# Side-chain swaps in a minibinder against a phage tail assembly protein

The binder covered a largely nonpolar surface on a phage tail assembly protein from Betaproteobacteria, formed by a long helix, a shorter helical segment with adjoining loop residues, and the edge of a strand. All structures and outcomes described here were predicted by a model, and none was measured.

Target sequence: MSENKTTTTATAINNTERPSTSITLEEPIVRGATTIEALQLLRPRTADLRGLMLADVLNMKVDAMAALLPRITTPTLAVHEVNAMAPTDLVQCALGVAAFLVPKSAKQEEEQPA

Starting binder sequence: NSIFDDLDEVAEEVEEEEAGSGTSLTKLQIRMIRNFFRSLIENYMKKHGIKEFSEEERKRIKKELRKQYRKSLRRLKELVEENANND

Predicted structure:
């Protein structure tokens, strides 16, 4: 049986590395002549947390989100862009981060339980 | 007494309303979404030099908080379910 993965584009085709969530911005981000209308939010890795206080990320501090999101978004956001982001769009990004912290059924990218 | 007390009330009400509906969220995820809304309010007040809201403002904001918190909780459940299905 052949593998029919051409149309569904679920998770495997161009995603050779990391799970991601698509976020459509309600208020597009303007960069001079270009406009960002959507983001891919990548699942954070330990390296993405470097230099951040884990407690601040887990407490969802806005400043921690502003430091984290540039490391895990495509296109890569600047800190000042996150700080100017519409609140509803920042919520969507933060929800995406929170969603990635669900225990996976098989893989042990575990943080400590509890 | 404060807008943060209003947020806590809203969060408890909405979380109870949404219990048993869709995917269960972990205690960590619940804490994260509550803390995020608190951080948003704190950031807004800091940006605008607001130390307290009037009673009328609190009433209006509490109503909007309930709406936004509910949407966000439902969206978080959707994203969690999507992550599980797209594994």
């Amino acid at each position: 049986m052949s593998e029919n993965k051409t149309t569904t584009t679920a998770t495997a085709i161009n995603n050779t590395e990391r799970p991601s969530t698509s976020i459509t911005l309600e208020e597009p981000i303007v960069r001079g002549a270009t406009t960002i209308e959507a983001l891919q939010l990548l699942r954070p890795r330990t390296a993405d947390l470097r230099g951040l206080m884990l407690a601040d990320v887990l407490n969802m501090k806005v400043d921690a989100m502003a430091a984290l999101l540039p490391r895990i978004t495509t296109p890569t956001l600047a800190v000042h862009e996150v700080n100017a982001m519409a609140p509803t769009d920042l919520v969507q990004c933060a929800l995406g981060v929170a969603a990635f912290l669900v225990p996976k059924s098989a893989k042990q990218e575990e943080e400590q339980p509890a | 007494n404060s807008i943060f007390d209003d947020l806590d009330e809203v969060a408890e009400e909405v979380e109870e309303e949404e219990a048993g509906s869709g995917t269960s969220l972990t205690k960590l995820q619940i804490r994260m979404i509550r803390n995020f809304f608190r951080s948003l309010i704190e950031n807004y007040m800091k940006k605008h030099g607001i130390k307290e809201f009037s009673e009328e403002e609190r009433k209006r904001i509490k109503k909007e908080l309930r709406k936004q918190y509910r949407k966000s909780l439902r969206r978080l459940k959707e994203l969690v379910e999507e992550n599980a299905n797209n594994d």

At the start, M32, I33 and F36 on binder helix 2 lay against a target patch that included M60, V91, L95 and A98. Binder helix 3 covered target L95 and A99. Each trial made one or more swaps in the template, meaning the best design so far, and was judged against it.

## Trial 1: N43Q and R75I

Together, N43Q and R75I were predicted to diminish binding. Position 43 on helix 2 still touched target V62, and position 75 on helix 3 still touched target L95. Elsewhere, binder N83 lost its hydrogen bond to the backbone of target A99, a possible cost that could not be assigned to either swap. The starting design remained the template.

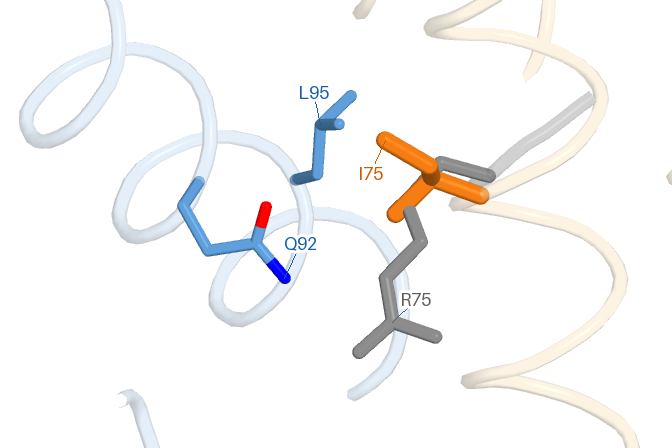
R75I is shown with the old side chain in gray, the new one in orange, and target Q92 and L95 in blue. Dashes in these pictures mark polar contacts in a single prediction; a bond that most other predictions lack is treated as absent in the text.

## Trial 2: M32W and N83W

With M32W and N83W, predicted affinity fell sharply. Binder M32 had nestled among target L58, M60, A98 and L101, while binder N83 had met target A99 and F100. The variant could not be placed reliably on the target. Tryptophan may have been too bulky at one or both sites.

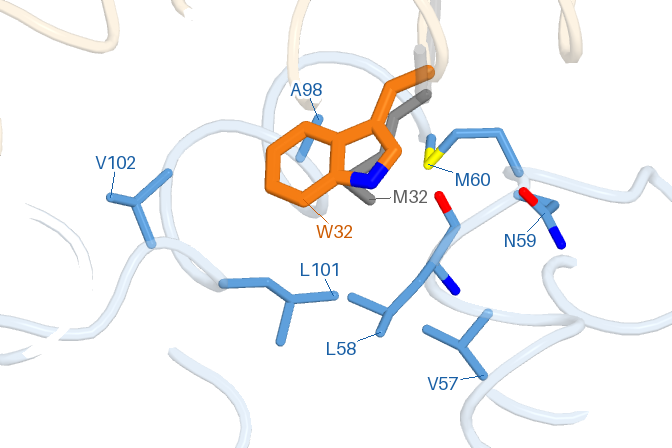
M32W is shown with nearby target residues, including L58, M60, A98 and L101.

## Trial 3: N43Y and N86K

The combination of N43Y and N86K was predicted to be neutral. Tyrosine rested on target V62, as asparagine had. Position 86 on helix 3, previously without a stable partner, formed a hydrogen bond to the backbone of target S20, but binder Q29 lost its bond to the backbone of target A98. These changes may have offset each other, and neither swap was kept.

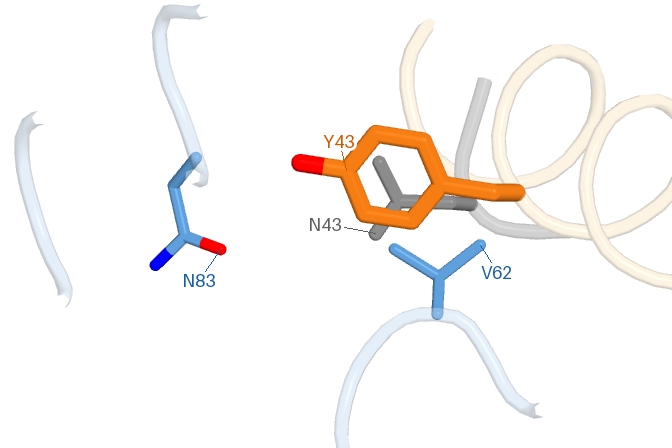
N43Y is shown beside the target's V62 and N83.

## Trial 4: F36Y

F36Y was predicted to be strongly deleterious. On helix 2, phenylalanine had sat among target M60, L90, V91 and A94. Tyrosine gained a hydrogen bond to the backbone of V91 but lost contact with L90. That bond probably did not repay the cost of burying a hydroxyl group in such a hydrophobic pocket.

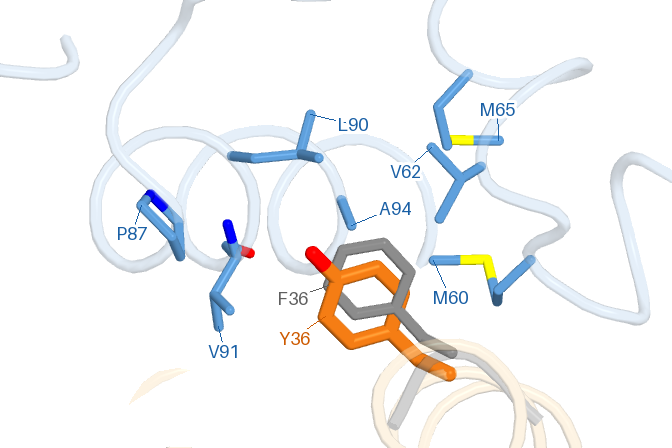
F36Y is shown among target residues including M60, L90, V91 and A94.

## Trial 5: I33K

The I33K variant was predicted to bind far worse. Isoleucine on helix 2 had leaned on target L95, whereas the lysine variant gave no dependable arrangement of the complex. A charge next to this leucine would plausibly lose its surrounding water without gaining a partner.

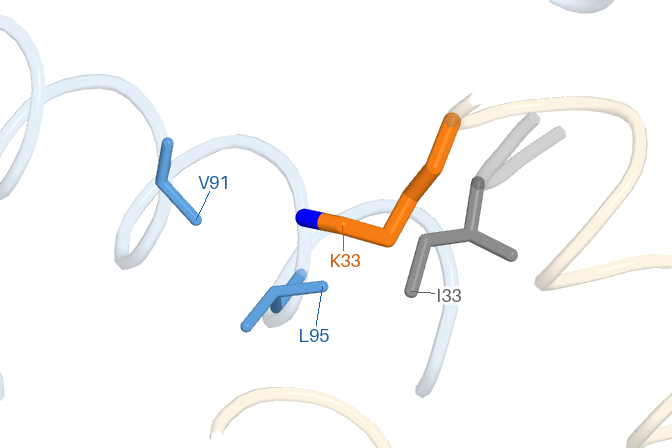
I33K is shown near target V91 and L95, with the variant laid onto the earlier design's pose.

## Trial 6: L28S

L28S left predicted affinity about the same and was not adopted. Leucine on helix 2 had only grazed target L58, and serine made no lasting contact. Binder L40 gained contact with target V62, while binder Q29 lost its bond to target A98 and binder M32 left target L58. Position 28 appeared to contribute little in this template.

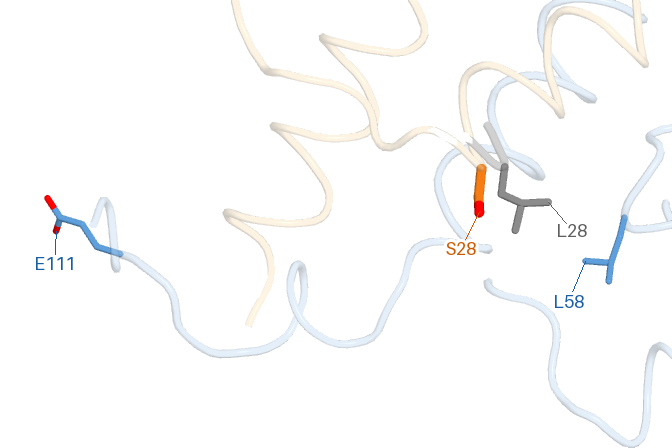
L28S is shown with target L58 and E111.

## Trial 7: L79D

The modelled interface deteriorated with L79D. Leucine on helix 3 had covered target L95, but aspartate only brushed target T21, L95, G96 and A99. Binder N83 also lost its hold on target A99 and F100. A short, charged side chain was probably a poor cover for this mostly nonpolar surface.

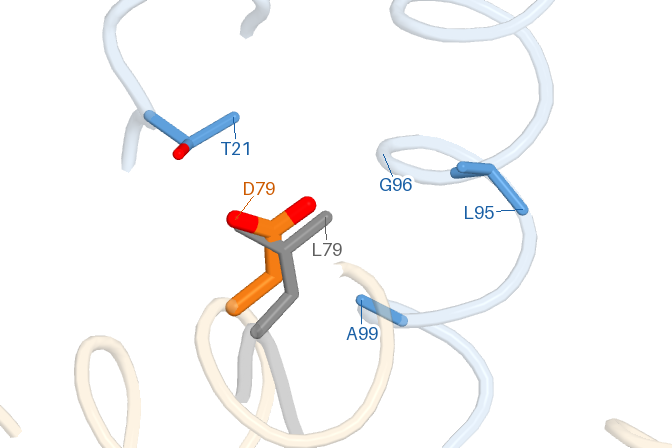
L79D is shown with target T21, L95, G96 and A99.

## Trial 8: Q29E

Q29E was predicted to boost binding, and the variant became the template. Glutamine on helix 2 had formed a hydrogen bond to the backbone of target A98, whereas glutamate lay against target V102. Binder L28 also reached V102 and binder L40 met target V62, although binder L76 lost target A98. Glutamate cannot donate a hydrogen bond as an amide does, so the helix may have settled differently, with the benefit coming from the new packing.

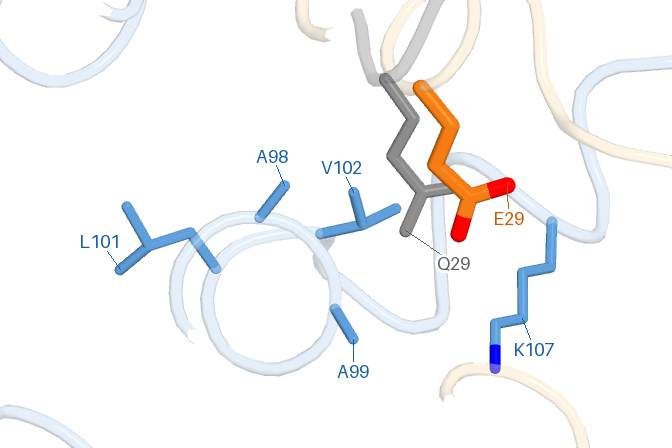
Q29E is shown with target residues including A98, V102 and K107.

## Trial 9: L76M and D87N

Predicted affinity rose with L76M and D87N, and both were carried forward. On helix 3, position 76 shifted from target L95 and A99 to A98 and A99. The binder's terminal residue gave up a marginal contact with target K104. Meanwhile, binder F36 gained target M65 and binder I33 lost target L95. Flexible methionine may have fitted the small alanines well, but its effect was not separated from the removal of a negative charge at position 87.

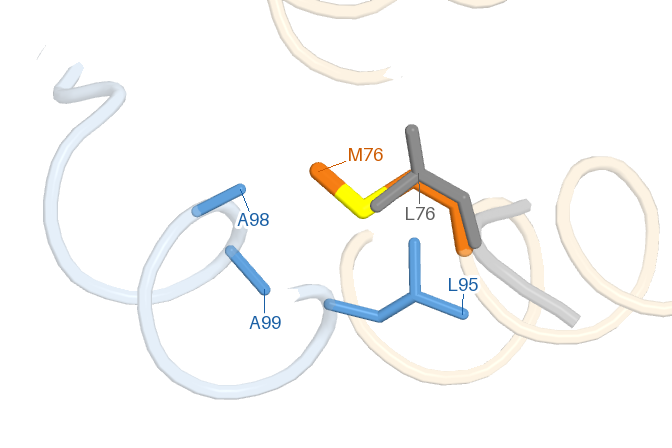
L76M is shown with target L95, A98 and A99.

## Trial 10: L28F and L79Y

Introducing L28F and L79Y was predicted to be deleterious. Binder F28 kept target V102 and extended to P103 and A106. Binder Y79 kept target T21 and L95, exchanged A99 for G96, and bonded to the backbone of Q92. Binder I33 regained target L95, but binder S72 and R75 both lost it. The larger rings may have shifted helix 3 at a cost greater than the added contacts were worth.

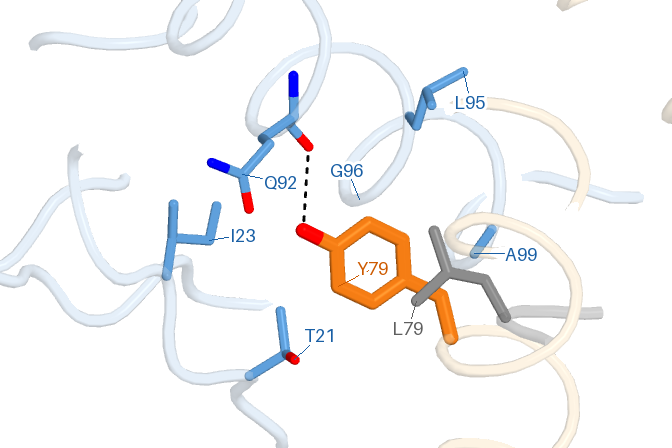
L79Y is shown with target residues including T21, Q92, L95 and G96.

## Trial 11: S39A

S39A caused a large fall in predicted affinity. Serine on helix 2 had touched target K61 and formed a hydrogen bond to the backbone of target V62, while alanine only skimmed that segment. Binder M32 also lost target L101, and binder F36 lost target M65. Since the swap removed just a hydroxyl group, that group probably helped to anchor the helix.

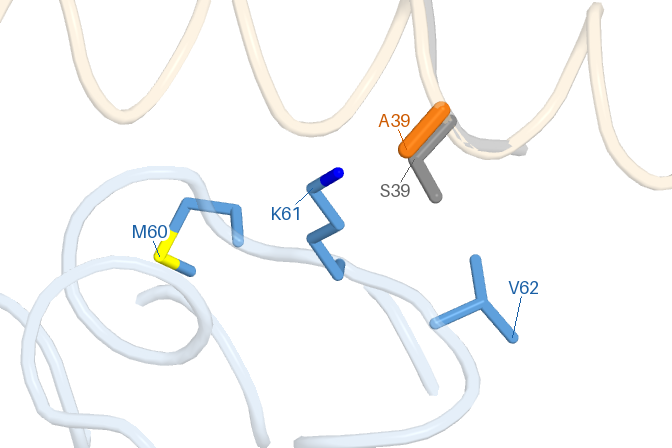
S39A is shown with target M60, K61 and V62.

## Trial 12: M32Q and N87H

With M32Q and N87H, the modelled interface deteriorated markedly. Glutamine retained target M60 and A98 but lost L58 and L101. Histidine, at the previously free terminus, made only glancing contact with target K104. A polar amide in methionine's hydrophobic site was the likelier cause, although the swaps were not tested separately.

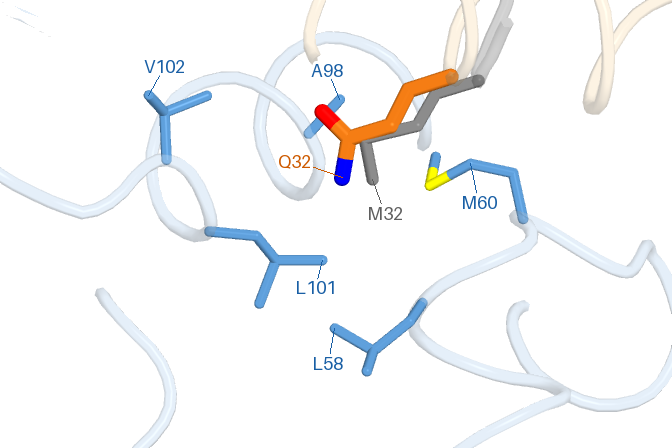
M32Q is shown with target L58, M60, A98, L101 and V102.

## Trial 13: E29Q

E29Q, which restored the original residue, was predicted to diminish binding greatly. Both side chains lay against target V102. Binder R75 gained a hydrogen bond to target Q92, and binder F36 lost target M65. The result agreed with trial 8 in favoring glutamate, but the contacts did not explain its size.

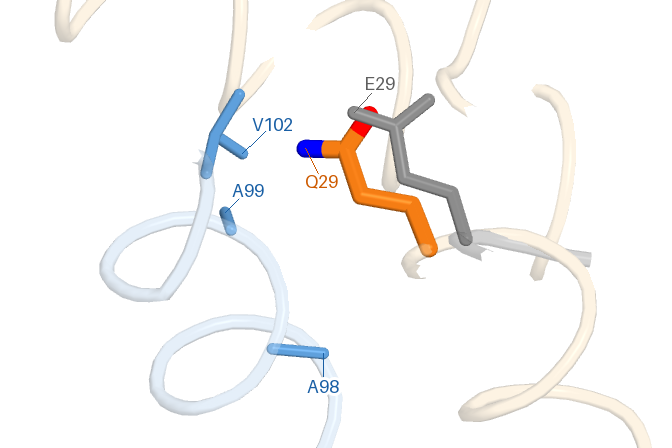
E29Q is shown with target A98, A99 and V102.

## Trial 14: F36I and N83V

The modelled interface improved with F36I and N83V, and both entered the template. Isoleucine kept target M60, V91 and A94, gave up V62, M65 and L90, and added L95. Valine replaced a hydrogen bond to the backbone of target A99 with nonpolar contact on A99 and F100.

Nearby, binder S39 moved its hydrogen bonding from the backbone of target V62 to that of N59 and M60. Binder N35 gained target M60, and binder L40 lost target V62. Both new side chains are branched and hydrophobic, which plausibly suited their sites, but neither could be credited alone.

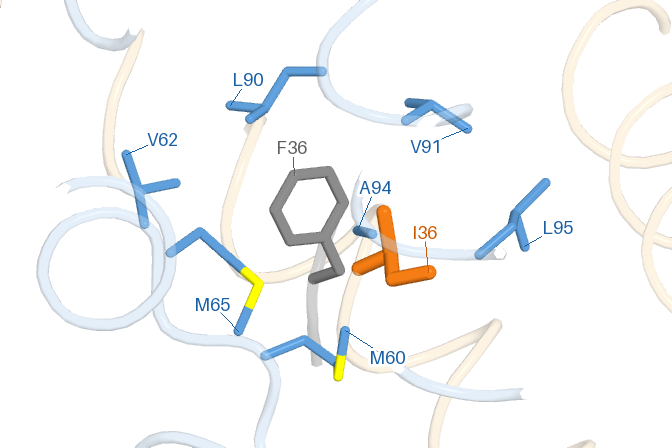
F36I is shown with target residues including M60, V91, A94 and L95.

## Trial 15: K27R and N43D

Predicted binding was essentially unchanged by K27R and N43D, so the template was retained. On helix 2, lysine had touched target E110, but arginine found no consistent partner. Aspartate kept the contact with target V62 while bringing a like charge near target D63. Both sites may have been exposed enough to tolerate these changes.

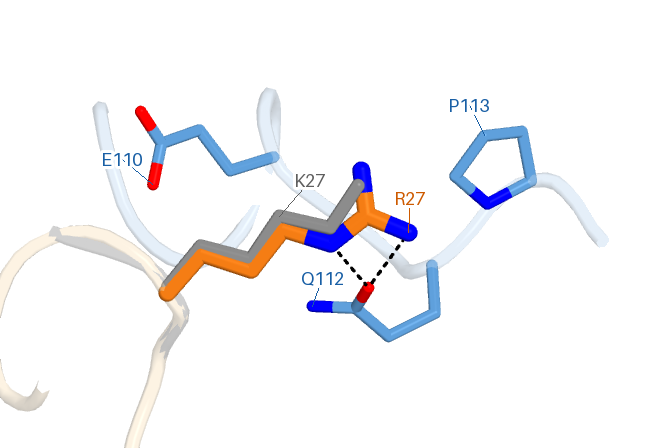
K27R is shown with target E110, Q112 and P113.

## Trial 16: K27R

On its own, K27R was predicted to be neutral and was not kept. Here arginine preserved the contact with target E110 and added a salt bridge and a backbone hydrogen bond to it. Exposed charge pairs compete with water, which may be why these additions made no clear difference.

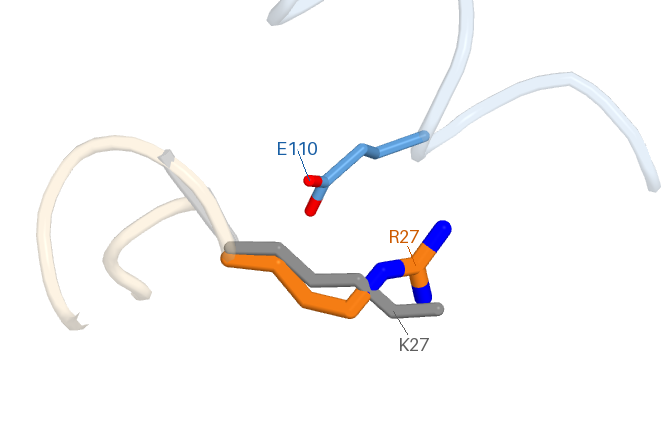
K27R is shown with target E110.

## Trial 17: I33L and E82R

The variant carrying I33L and E82R was predicted to bind worse. Binder I33 was again in contact with target L95 in this template, but leucine hardly reached it. On helix 3, arginine replaced glutamate's hydrogen bond to target T21 with a faint contact. Binder M76 also lost target A99. Looser packing, the missing bond or both could have been responsible.

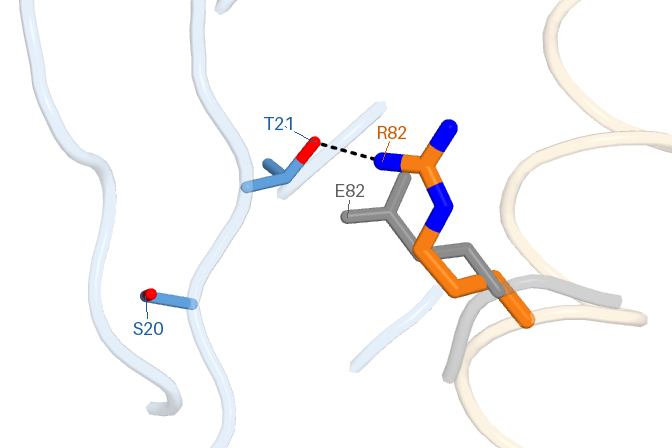
E82R is shown with target S20 and T21.

## Trial 18: E42Q

Predicted affinity held steady with E42Q, and the template stayed as it was. Glutamate on helix 2 had formed a salt bridge with target K61, whereas glutamine made no persistent contact. The bridge therefore appeared to contribute little.

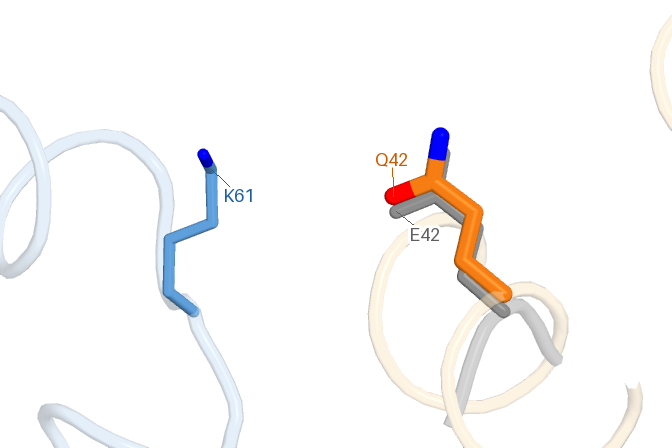
E42Q is shown with target K61.

## The final design: Q29E, F36I, L76M, N83V and D87N

The best design was the template established in trial 14. It was predicted to bind far better than the starting design, and its interface was modelled with confidence.

Final binder sequence: NSIFDDLDEVAEEVEEEEAGSGTSLTKLEIRMIRNIFRSLIENYMKKHGIKEFSEEERKRIKKELRKQYRKSLRRMKELVEEVANNN

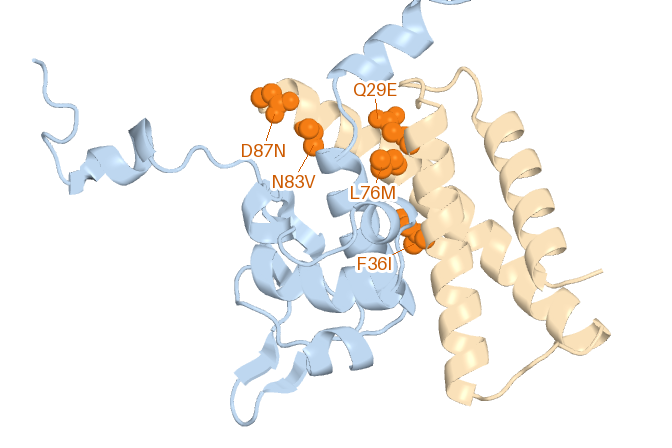
The final complex is shown with the target in pale blue, the binder in pale orange, and the side chains that differ from the start as orange spheres.

## What the predictions favored

The predictions favored medium-sized hydrophobic side chains over the target patch formed by M60, V91, A94, L95, A98 and A99. Binder helix 2 supplied M32, I33 and I36, and helix 3 supplied M76, L79 and V83. Of these, I36, M76 and V83 arrived in paired swaps, so their individual value remained uncertain.

Around this core, the predictions favored glutamate at binder position 29, beside target V102, and serine at position 39, whose hydroxyl could reach the target backbone. Binder positions 27 and 42 tolerated conservative swaps, and gaining or losing a salt bridge there mattered little.

The clearest changes to avoid were a charged side chain at binder position 33 or 79, tyrosine at 36, glutamine at 29 and removal of the hydroxyl at 39. Paired swaps also argued against tryptophan or glutamine at 32, and against aromatic rings at 28 and 79 together. Overall, the predictions favored a close nonpolar fit with a backbone anchor over added bulk or extra polar contacts at the rim.